A nanobody against an Oerskovia ImmA/IrrE family metallo-endopeptidase

The target, an ImmA/IrrE family metallo-endopeptidase from Oerskovia: MYDLIEHAESLGLGVQFDDLGARHAHIRDDDVVVINDARSYLLQRAALAHECGHRAHRHVHAVGARETRQEWQADEYAANLLFGPGEYARAEGMYGPDIALLARELGVPARLVLAWRRAWSANLSRALLN

The starting nanobody, numbered sequentially along its chain: QVQLQESGGGLVQAGGSLRLSCTVSGRIFSRSATGWFRQAAGKGREFVAAMIWSDGTPYHTDSVKGRFTISKDSAKNTMYLQMNSLKPEDTAVYYCAHITSPYSTRITESSFNWGQGTQVTVSS

Modelled complex:
């Protein structure tokens, strides 16, 4: 958690924790991310990393297809932030390619495993085809 | 690090066929890919074709679509490039490449593992 808080601060975000009921997180007008501390540690880390993704991409409120794209970008950012050097490849090597098992062993929601894979495929296509 | 064993190059007449093989030794991660780049004399290295190991997703450069087919044998950890309707401009050194990144989703020069290359010469 400390490393994620430092990363958020490097993006100009403050970080606070509070019981938010059903919400995972929100960003206040004064650039403070509030993370729902009623959630598991796993979900709190994922929520903070996701909000860092919105900040890094400079996302503003959006709906429809734009919102969907913004959420994908934030999840890709979160996956790259949360997986340390070689962590994904090592876990896949130990546990195989199953999404649910990888998510459990990596300690992240399944959507972040999928986001990592999507980012890899896009980057591979770009590197091969320019 | 993986090791790459390449075979199948040679001299062939225009319109002929060759099949290149590349056997990958070592750890193959599900999203990794293996394929070929080629380098003609006096030119830069260019992408030809590659395939993702886990799902068989193929990539081909436009100039070889319909003529070259990439395929895999997962039991033998071997990637094949079937080259049909060969033209003199296909003459090059063909390098097997295995593309993987243990560190992130970024693809950099360190993501590539290269074979020694095999000469393909297409005569008119």
């Amino acid at each position: 958690m400390y490393d994620l808080i430092e990363h958020a601060e490097s993006l100009g975000l403050g970080v606070q924790f509070d019981d938010l009921g059903a919400r995972h997180a929100h960003i206040r007008d004064d650039d403070v991310v509030v993370i729902n501390d009623a959630r598991s540690y796993l979900l709190q880390r994922a929520a903070l990393a996701h909000e860092c993704g919105h900040r890094a991409h400079r996302h503003v409120h959006a709906v429809g297809a734009r919102e969907t794209r913004q959420e994908w970008q934030a999840d890709e950012y979160a996956a790259n932030l949360l997986f340390g050097p070689g962590e994904y490849a090592r876990a896949e090597g130990m546990y195989g390619p199953d999404i649910a098992l990888l998510a459990r062993e990596l300690g992240v929601p399944a959507r972040l495993v999928l986001a990592w894979r999507r980012a890899w495929s896009a980057n591979l296509s770009r590197a091969l085809l320019n | 690090q993986v090791q790459l064993q390449e075979s199948g190059g040679g001299l062939v007449q225009a319109g002929g066929s060759l099949r290149l093989s590349c056997t990958v030794s070592g750890r193959i991660f599900s999203r990794s890919a293996t394929g070929w780049f080629r380098q003609a004399a006096g030119k830069g290295r260019e992408f030809v074709a590659a395939m993702i190991w886990s799902d068989g997703t193929p990539y081909h450069t436009d100039s070889v679509k319909g003529r070259f087919t990439i395929s895999k044998d997962s039991a033998k950890n071997t990637m094949y490039l079937q080259m049909n309707s060969l033209k003199p401009e296909d003459t090059a050194v063909y390098y097997c490449a295995h593309i993987t990144s243990p560190y992130s989703t970024r693809i950099t020069e360190s993501s590539f593992n290269w074979g020694q290359g095999t000469q393909v010469t297409v005569s008119s």

All structures and outcomes here were predicted computationally, and none was tested by experiment.

With F29T/S104K in the binder, recognition of the target was predicted to deteriorate. Binder Phe29, in CDR1, had rested on target Ala89, while Ser104, in CDR3, had grazed target Asn80, Trp116 and Trp120. The variant could not be placed reliably, and either the lost ring or the long, charged lysine might have been responsible. The starting design remained the running best.

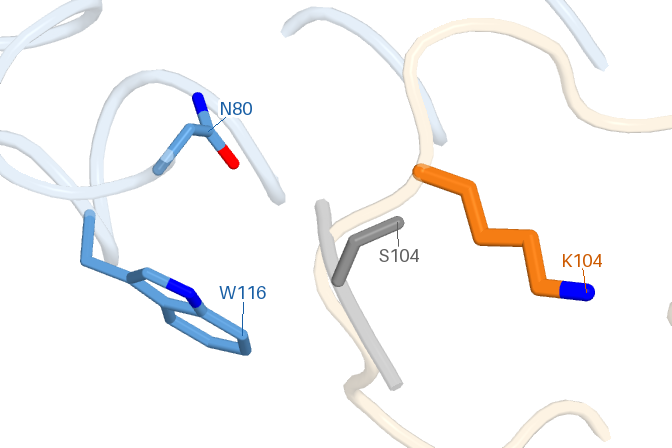
S104K laid onto the earlier pose, with the old side chain gray, the new one orange, and target Asn80 and Trp116 blue. These views use one predicted model apiece and draw its polar contacts as dashes; a bond that most other predictions lack is treated as absent in the text.

The computed effect of P102V/T105S was reduced target engagement. In CDR3, Pro102 had made a backbone hydrogen bond with target Gly86, and Thr105 had bonded to target Asn80 and Asn123 while nestling against Trp116, Ala119 and Trp120. No dependable pose emerged. Losing proline's rigidity or threonine's methyl group could have unsettled the loop, and neither swap was kept.

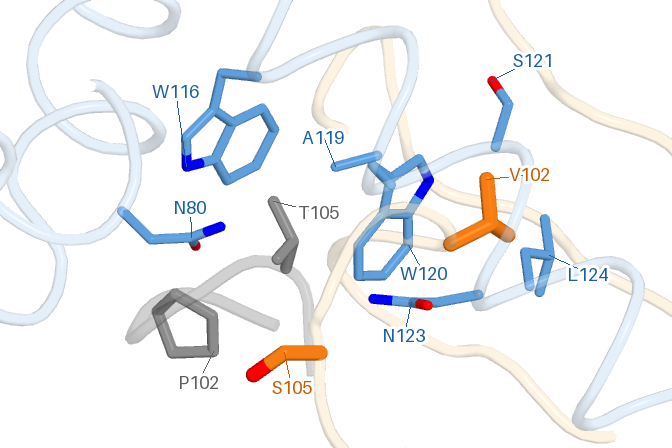
P102V/T105S on the earlier pose, with target Asn80, Trp116, Ala119, Trp120 and Asn123.

The I99V variant's modelled grip was tighter, and it became the running best. This CDR3 residue still touched target Leu124 despite being a carbon shorter. Binder Arg31 exchanged a hydrogen bond to target Ser121 for a salt bridge with Glu92, and binder Phe112 reached target Ala127, suggesting that the smaller side chain let the loops settle differently.

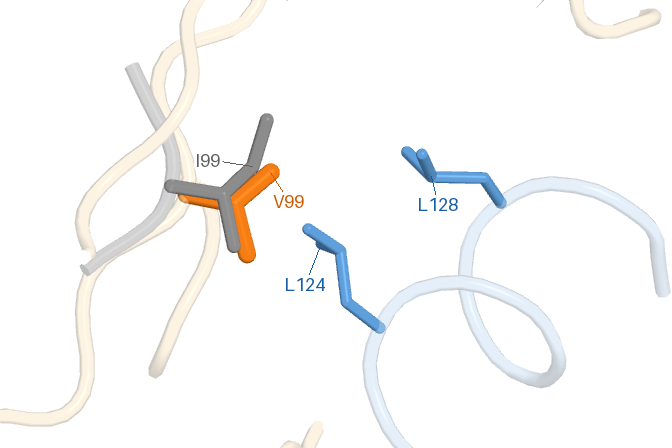
I99V beside target Leu124 and Leu128.

Introducing Y59A/P102Y greatly decreased predicted affinity, and the pair was dropped. Tyr59, in CDR2, had covered target Leu124, Ser125 and Leu128, whereas binder Pro102 by now only brushed target Gly86 and Ala89. Stripping an aromatic ring from those leucines seemed costly, but the pose was uncertain and the swaps came together.

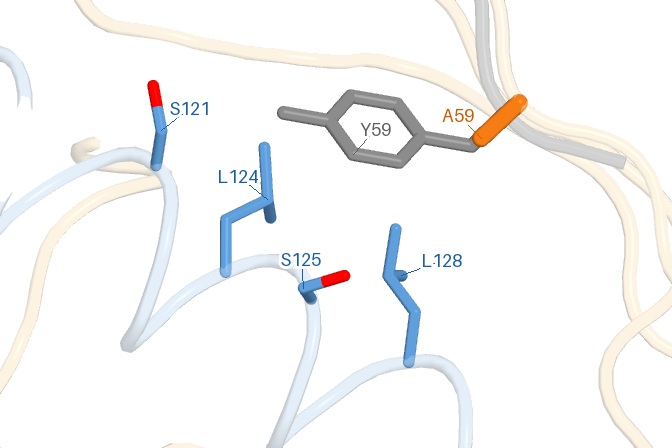
Y59A on the earlier pose, with target Leu124, Ser125 and Leu128.

When T100S was made alone, recognition was predicted to deteriorate sharply, and the swap was set aside. Thr100, in CDR3, had made no consistent contact with the target, and the variant had no trustworthy pose, so the contacts did not explain the loss.

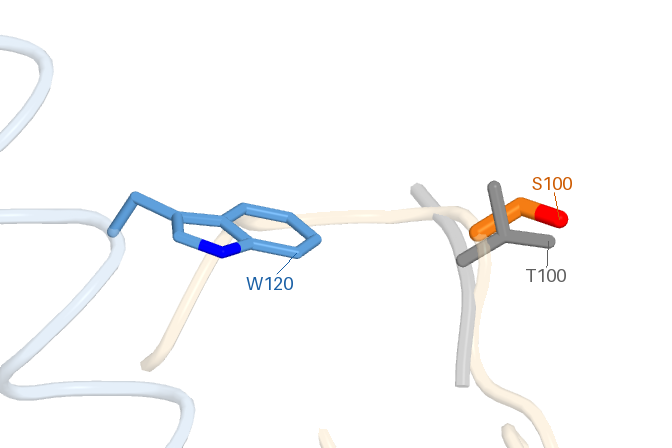
T100S on the earlier pose, with target Trp120.

S32Y left computed engagement far below that of the running best. Ser32, in CDR1, had only skimmed target Trp120. There may have been too little room for a tyrosine ring, although the variant's placement was too doubtful to show this.

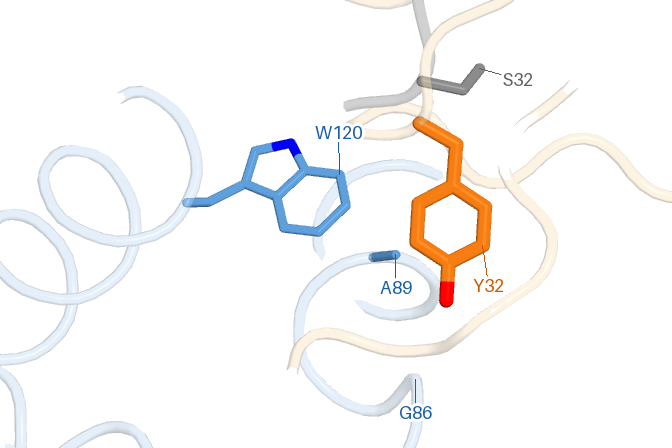
S32Y with target Gly86, Ala89 and Trp120.

The R31L/S101N variant was predicted to grip more tightly, and both swaps were carried forward. Binder Arg31 had paired with target Glu92, but also lay close to the like charge of target Arg117. Leu31 fitted against target Tyr88, Arg117 and Trp120, and its backbone bonded to Trp120. Relief from repulsion plausibly outweighed the lost salt bridge. Binder Asn101 also leaned on target Trp120, which serine had scarcely reached, and binder Thr105 gained a hydrogen bond to target Glu76.

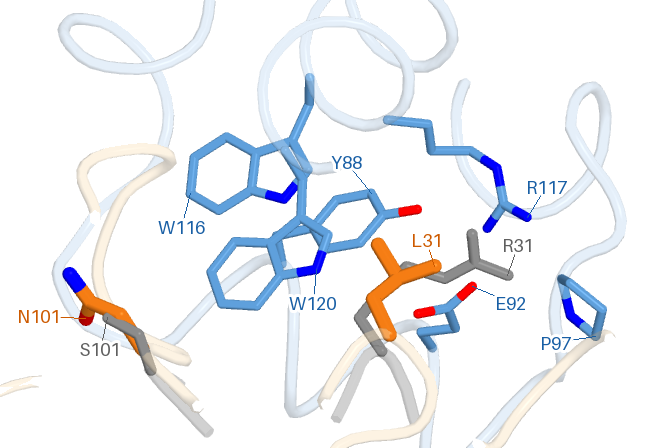
R31L/S101N with target Tyr88, Glu92, Trp116, Arg117 and Trp120.

Adding S30N/S32V greatly decreased the expected affinity, and neither was retained. Binder Ser30 had hydrogen-bonded to target Glu92, and binder Ser32 had sat at the edge of target Trp120. No convincing pose was found. As with S32Y, a larger residue may have been hard to accommodate in this stretch of CDR1.

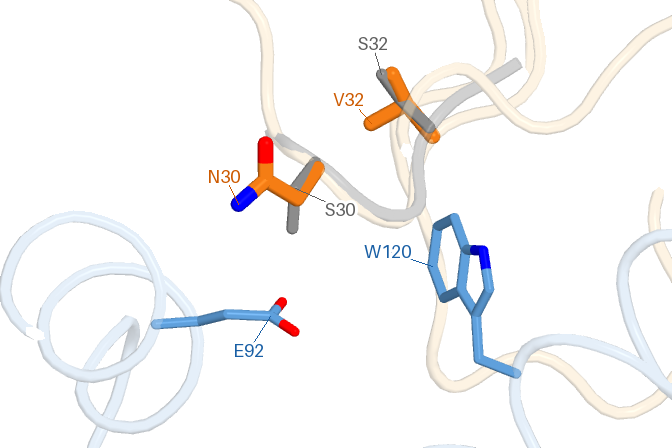
S30N/S32V on the earlier pose, with target Glu92 and Trp120.

With the reversal L31R, predicted recognition deteriorated severely, so leucine stayed. Its fit against target Tyr88, Arg117 and Trp120 gave way to an unreliable pose. Because binder Asn101 was unchanged, this design isolated the value of leucine in that background, perhaps because it kept a positive charge away from target Arg117.

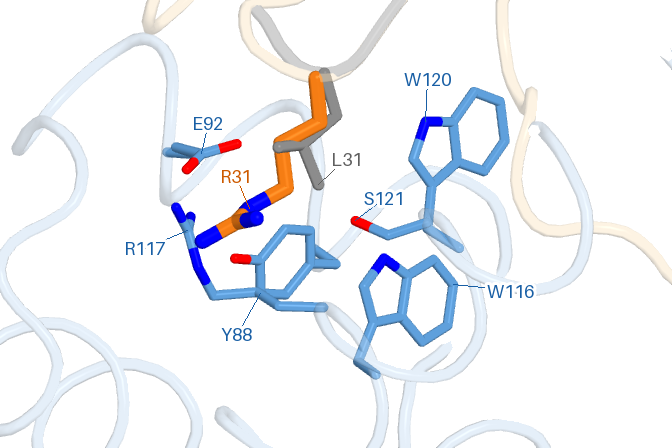
L31R on the earlier pose, with target Tyr88, Glu92, Arg117 and Trp120.

The effect of F29Y/T100S was improved modelled engagement, giving a new running best. Binder Phe29 had by then touched target Tyr88, Ala89 and Trp120, of which Tyr29 kept only Ala89. Binder residue 100 grazed target Trp120 both before and after. These contacts offered no reason for the gain. Since T100S alone had done badly earlier, its effect may have depended on the surrounding sequence.

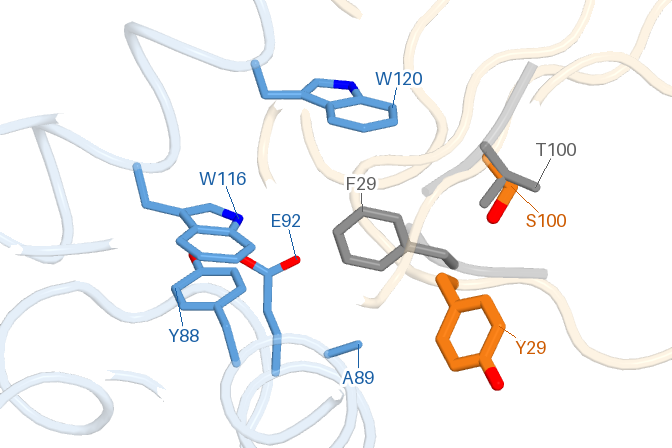
F29Y/T100S with target Tyr88, Ala89 and Trp120.

The I52T/P102Y variant's computed grip was tighter, and it took over as the running best. Where proline had made only glancing contact, binder Tyr102 lay on the target loop at Pro85 and Gly86, with a backbone hydrogen bond to Gly86. Aromatic rings often sit well against proline and glycine, which may have helped here. In CDR2, Thr52 largely gave up isoleucine's contact with target Leu124. Elsewhere, binder Tyr29, Tyr59 and Asn101 reached target Arg90, Leu129 and Trp116, respectively, while binder Ser30 and Leu31 lost their hydrogen bonds.

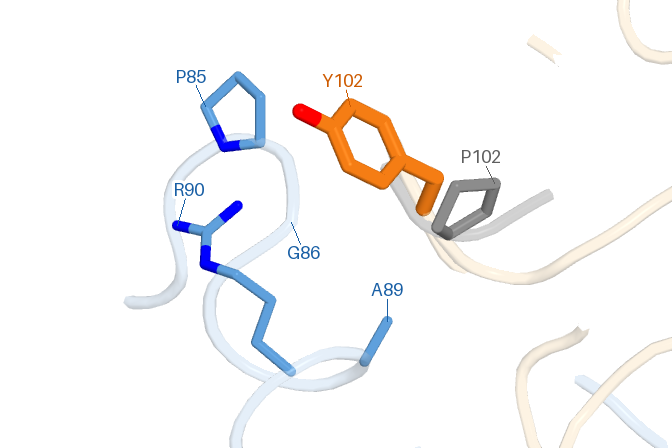
P102Y with target Pro85, Gly86, Ala89 and Arg90.

Introducing Y29R/F112Y cut predicted affinity steeply, and the pair was discarded. Binder Tyr29 had lain against target Ala89 and Arg90, but arginine found no lasting partner, possibly repelled by Arg90. Tyr112, in CDR3, kept phenylalanine's contact with target Leu128. The pose shifted, and binder Tyr102 lost its packing on target Pro85 and its bond to Gly86.

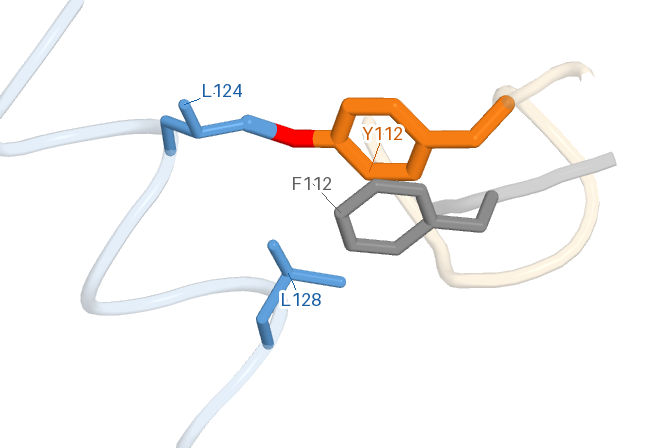
F112Y with target Leu124 and Leu128.

Once S104A/I107G was made, recognition was expected to be far poorer than for the running best. Ile107, in CDR3, had sat among target Trp120, Asn123, Leu124 and Ala127, and glycine held none of them. Binder residue 104 remained marginal, and the nanobody moved on the target. Losing the isoleucine's hydrophobic bulk was the likelier cause, though it was not tested alone.

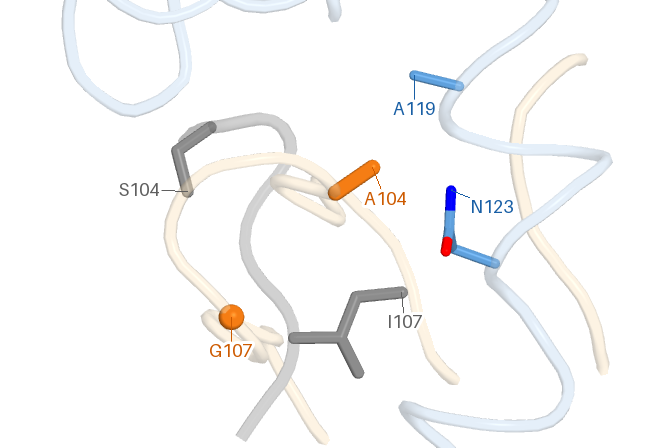
S104A/I107G with target Ala119 and Asn123, the old binder laid onto the new pose.

L31W/F112Y strongly reduced computed engagement relative to the running best. Binder Leu31 had touched target Arg117 and Trp120; tryptophan also reached Tyr88 and Trp116 and hydrogen-bonded to Tyr88 and Glu92. However, binder Tyr102 and Tyr103 both came off target Pro85, and Tyr112 only brushed target Ala127 and Leu128. Richer contacts at one spot may have come at the expense of CDR3's fit.

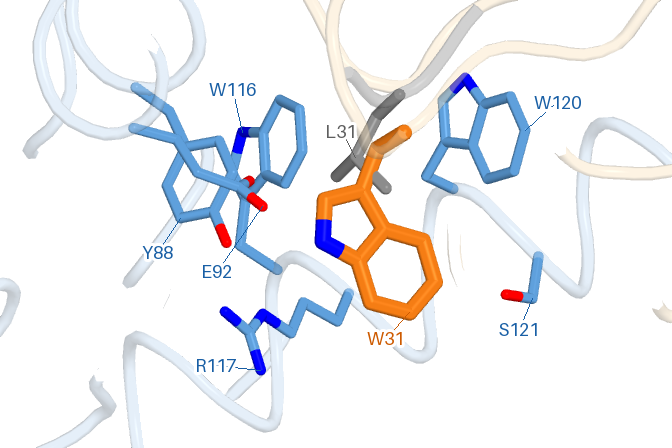
L31W with target Tyr88, Glu92, Trp116, Arg117 and Trp120.

The L31M variant's predicted grip was looser, so leucine was again retained. Methionine kept the contacts with target Arg117 and Trp120 and added Tyr88, while binder Ser30 regained its bond to target Glu92. The contacts did not account for the decline, though methionine's greater flexibility might have contributed.

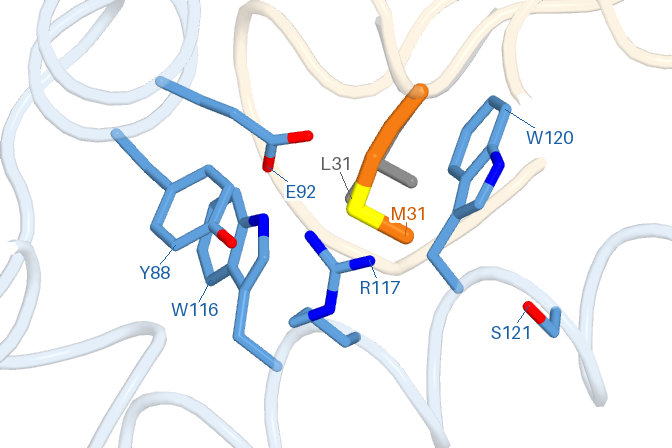
L31M with target Tyr88, Glu92, Arg117 and Trp120.

Introducing the reversal Y102P greatly decreased modelled affinity, and tyrosine stayed. Proline preserved the backbone bond to target Gly86 but lost the packing on Pro85 and Gly86. The contacts with target Arg90, Leu129 and Trp116 that had arrived with I52T/P102Y also disappeared. This single swap suggested that the tyrosine ring helped seat the wider interface.

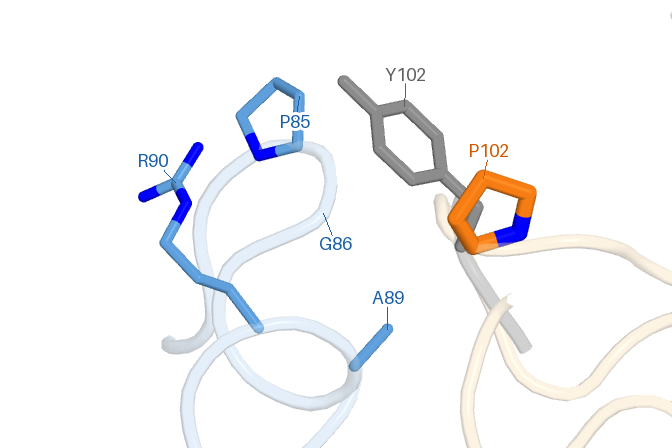
Y102P with target Pro85, Gly86, Ala89 and Arg90.

The best design overall carried F29Y/R31L/I52T/I99V/T100S/S101N/P102Y and was predicted to bind far better than the starting nanobody: QVQLQESGGGLVQAGGSLRLSCTVSGRIYSLSATGWFRQAAGKGREFVAAMTWSDGTPYHTDSVKGRFTISKDSAKNTMYLQMNSLKPEDTAVYYCAHVSNYYSTRITESSFNWGQGTQVTVSS

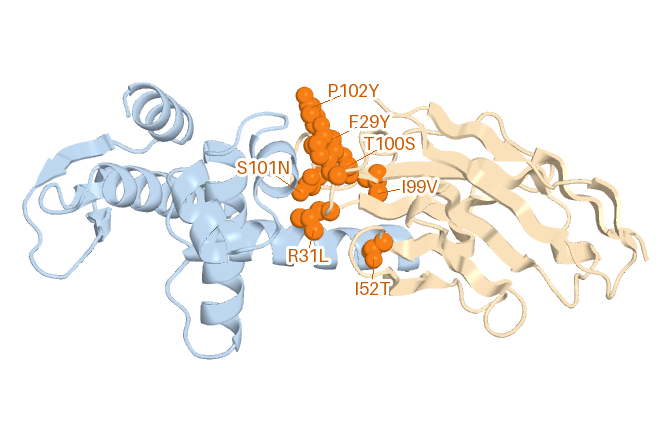
The whole final complex, with the target pale blue, the binder pale orange, and side chains that differ from the start as orange spheres.

For this largely helical site, the predictions favored a binder with leucine at 31 against target Arg117 and Trp120, and tyrosine at 102 over target Pro85 and Gly86, both supported by reversals. Valine was preferred to isoleucine at binder position 99. Contacts and paired swaps argued less directly for Thr105 bonding to target Glu76, Asn80 and Asn123, for hydrophobic Ile107 against target Trp120 and Leu124, and for Tyr29 and Asn101 at target Ala89 and Trp120, respectively. The favored model also covered target Leu128 with the binder's aromatic Phe37, Phe47, Tyr59 and Phe112.

The predictions disfavored arginine or methionine at binder position 31, tyrosine at 32 and a return to proline at 102. With the blame less certain, they also counted against tryptophan at 31, positive charges at 29 or 104, tyrosine at 112, enlarging Ser30, and trimming the side chains at 59, 105 or 107.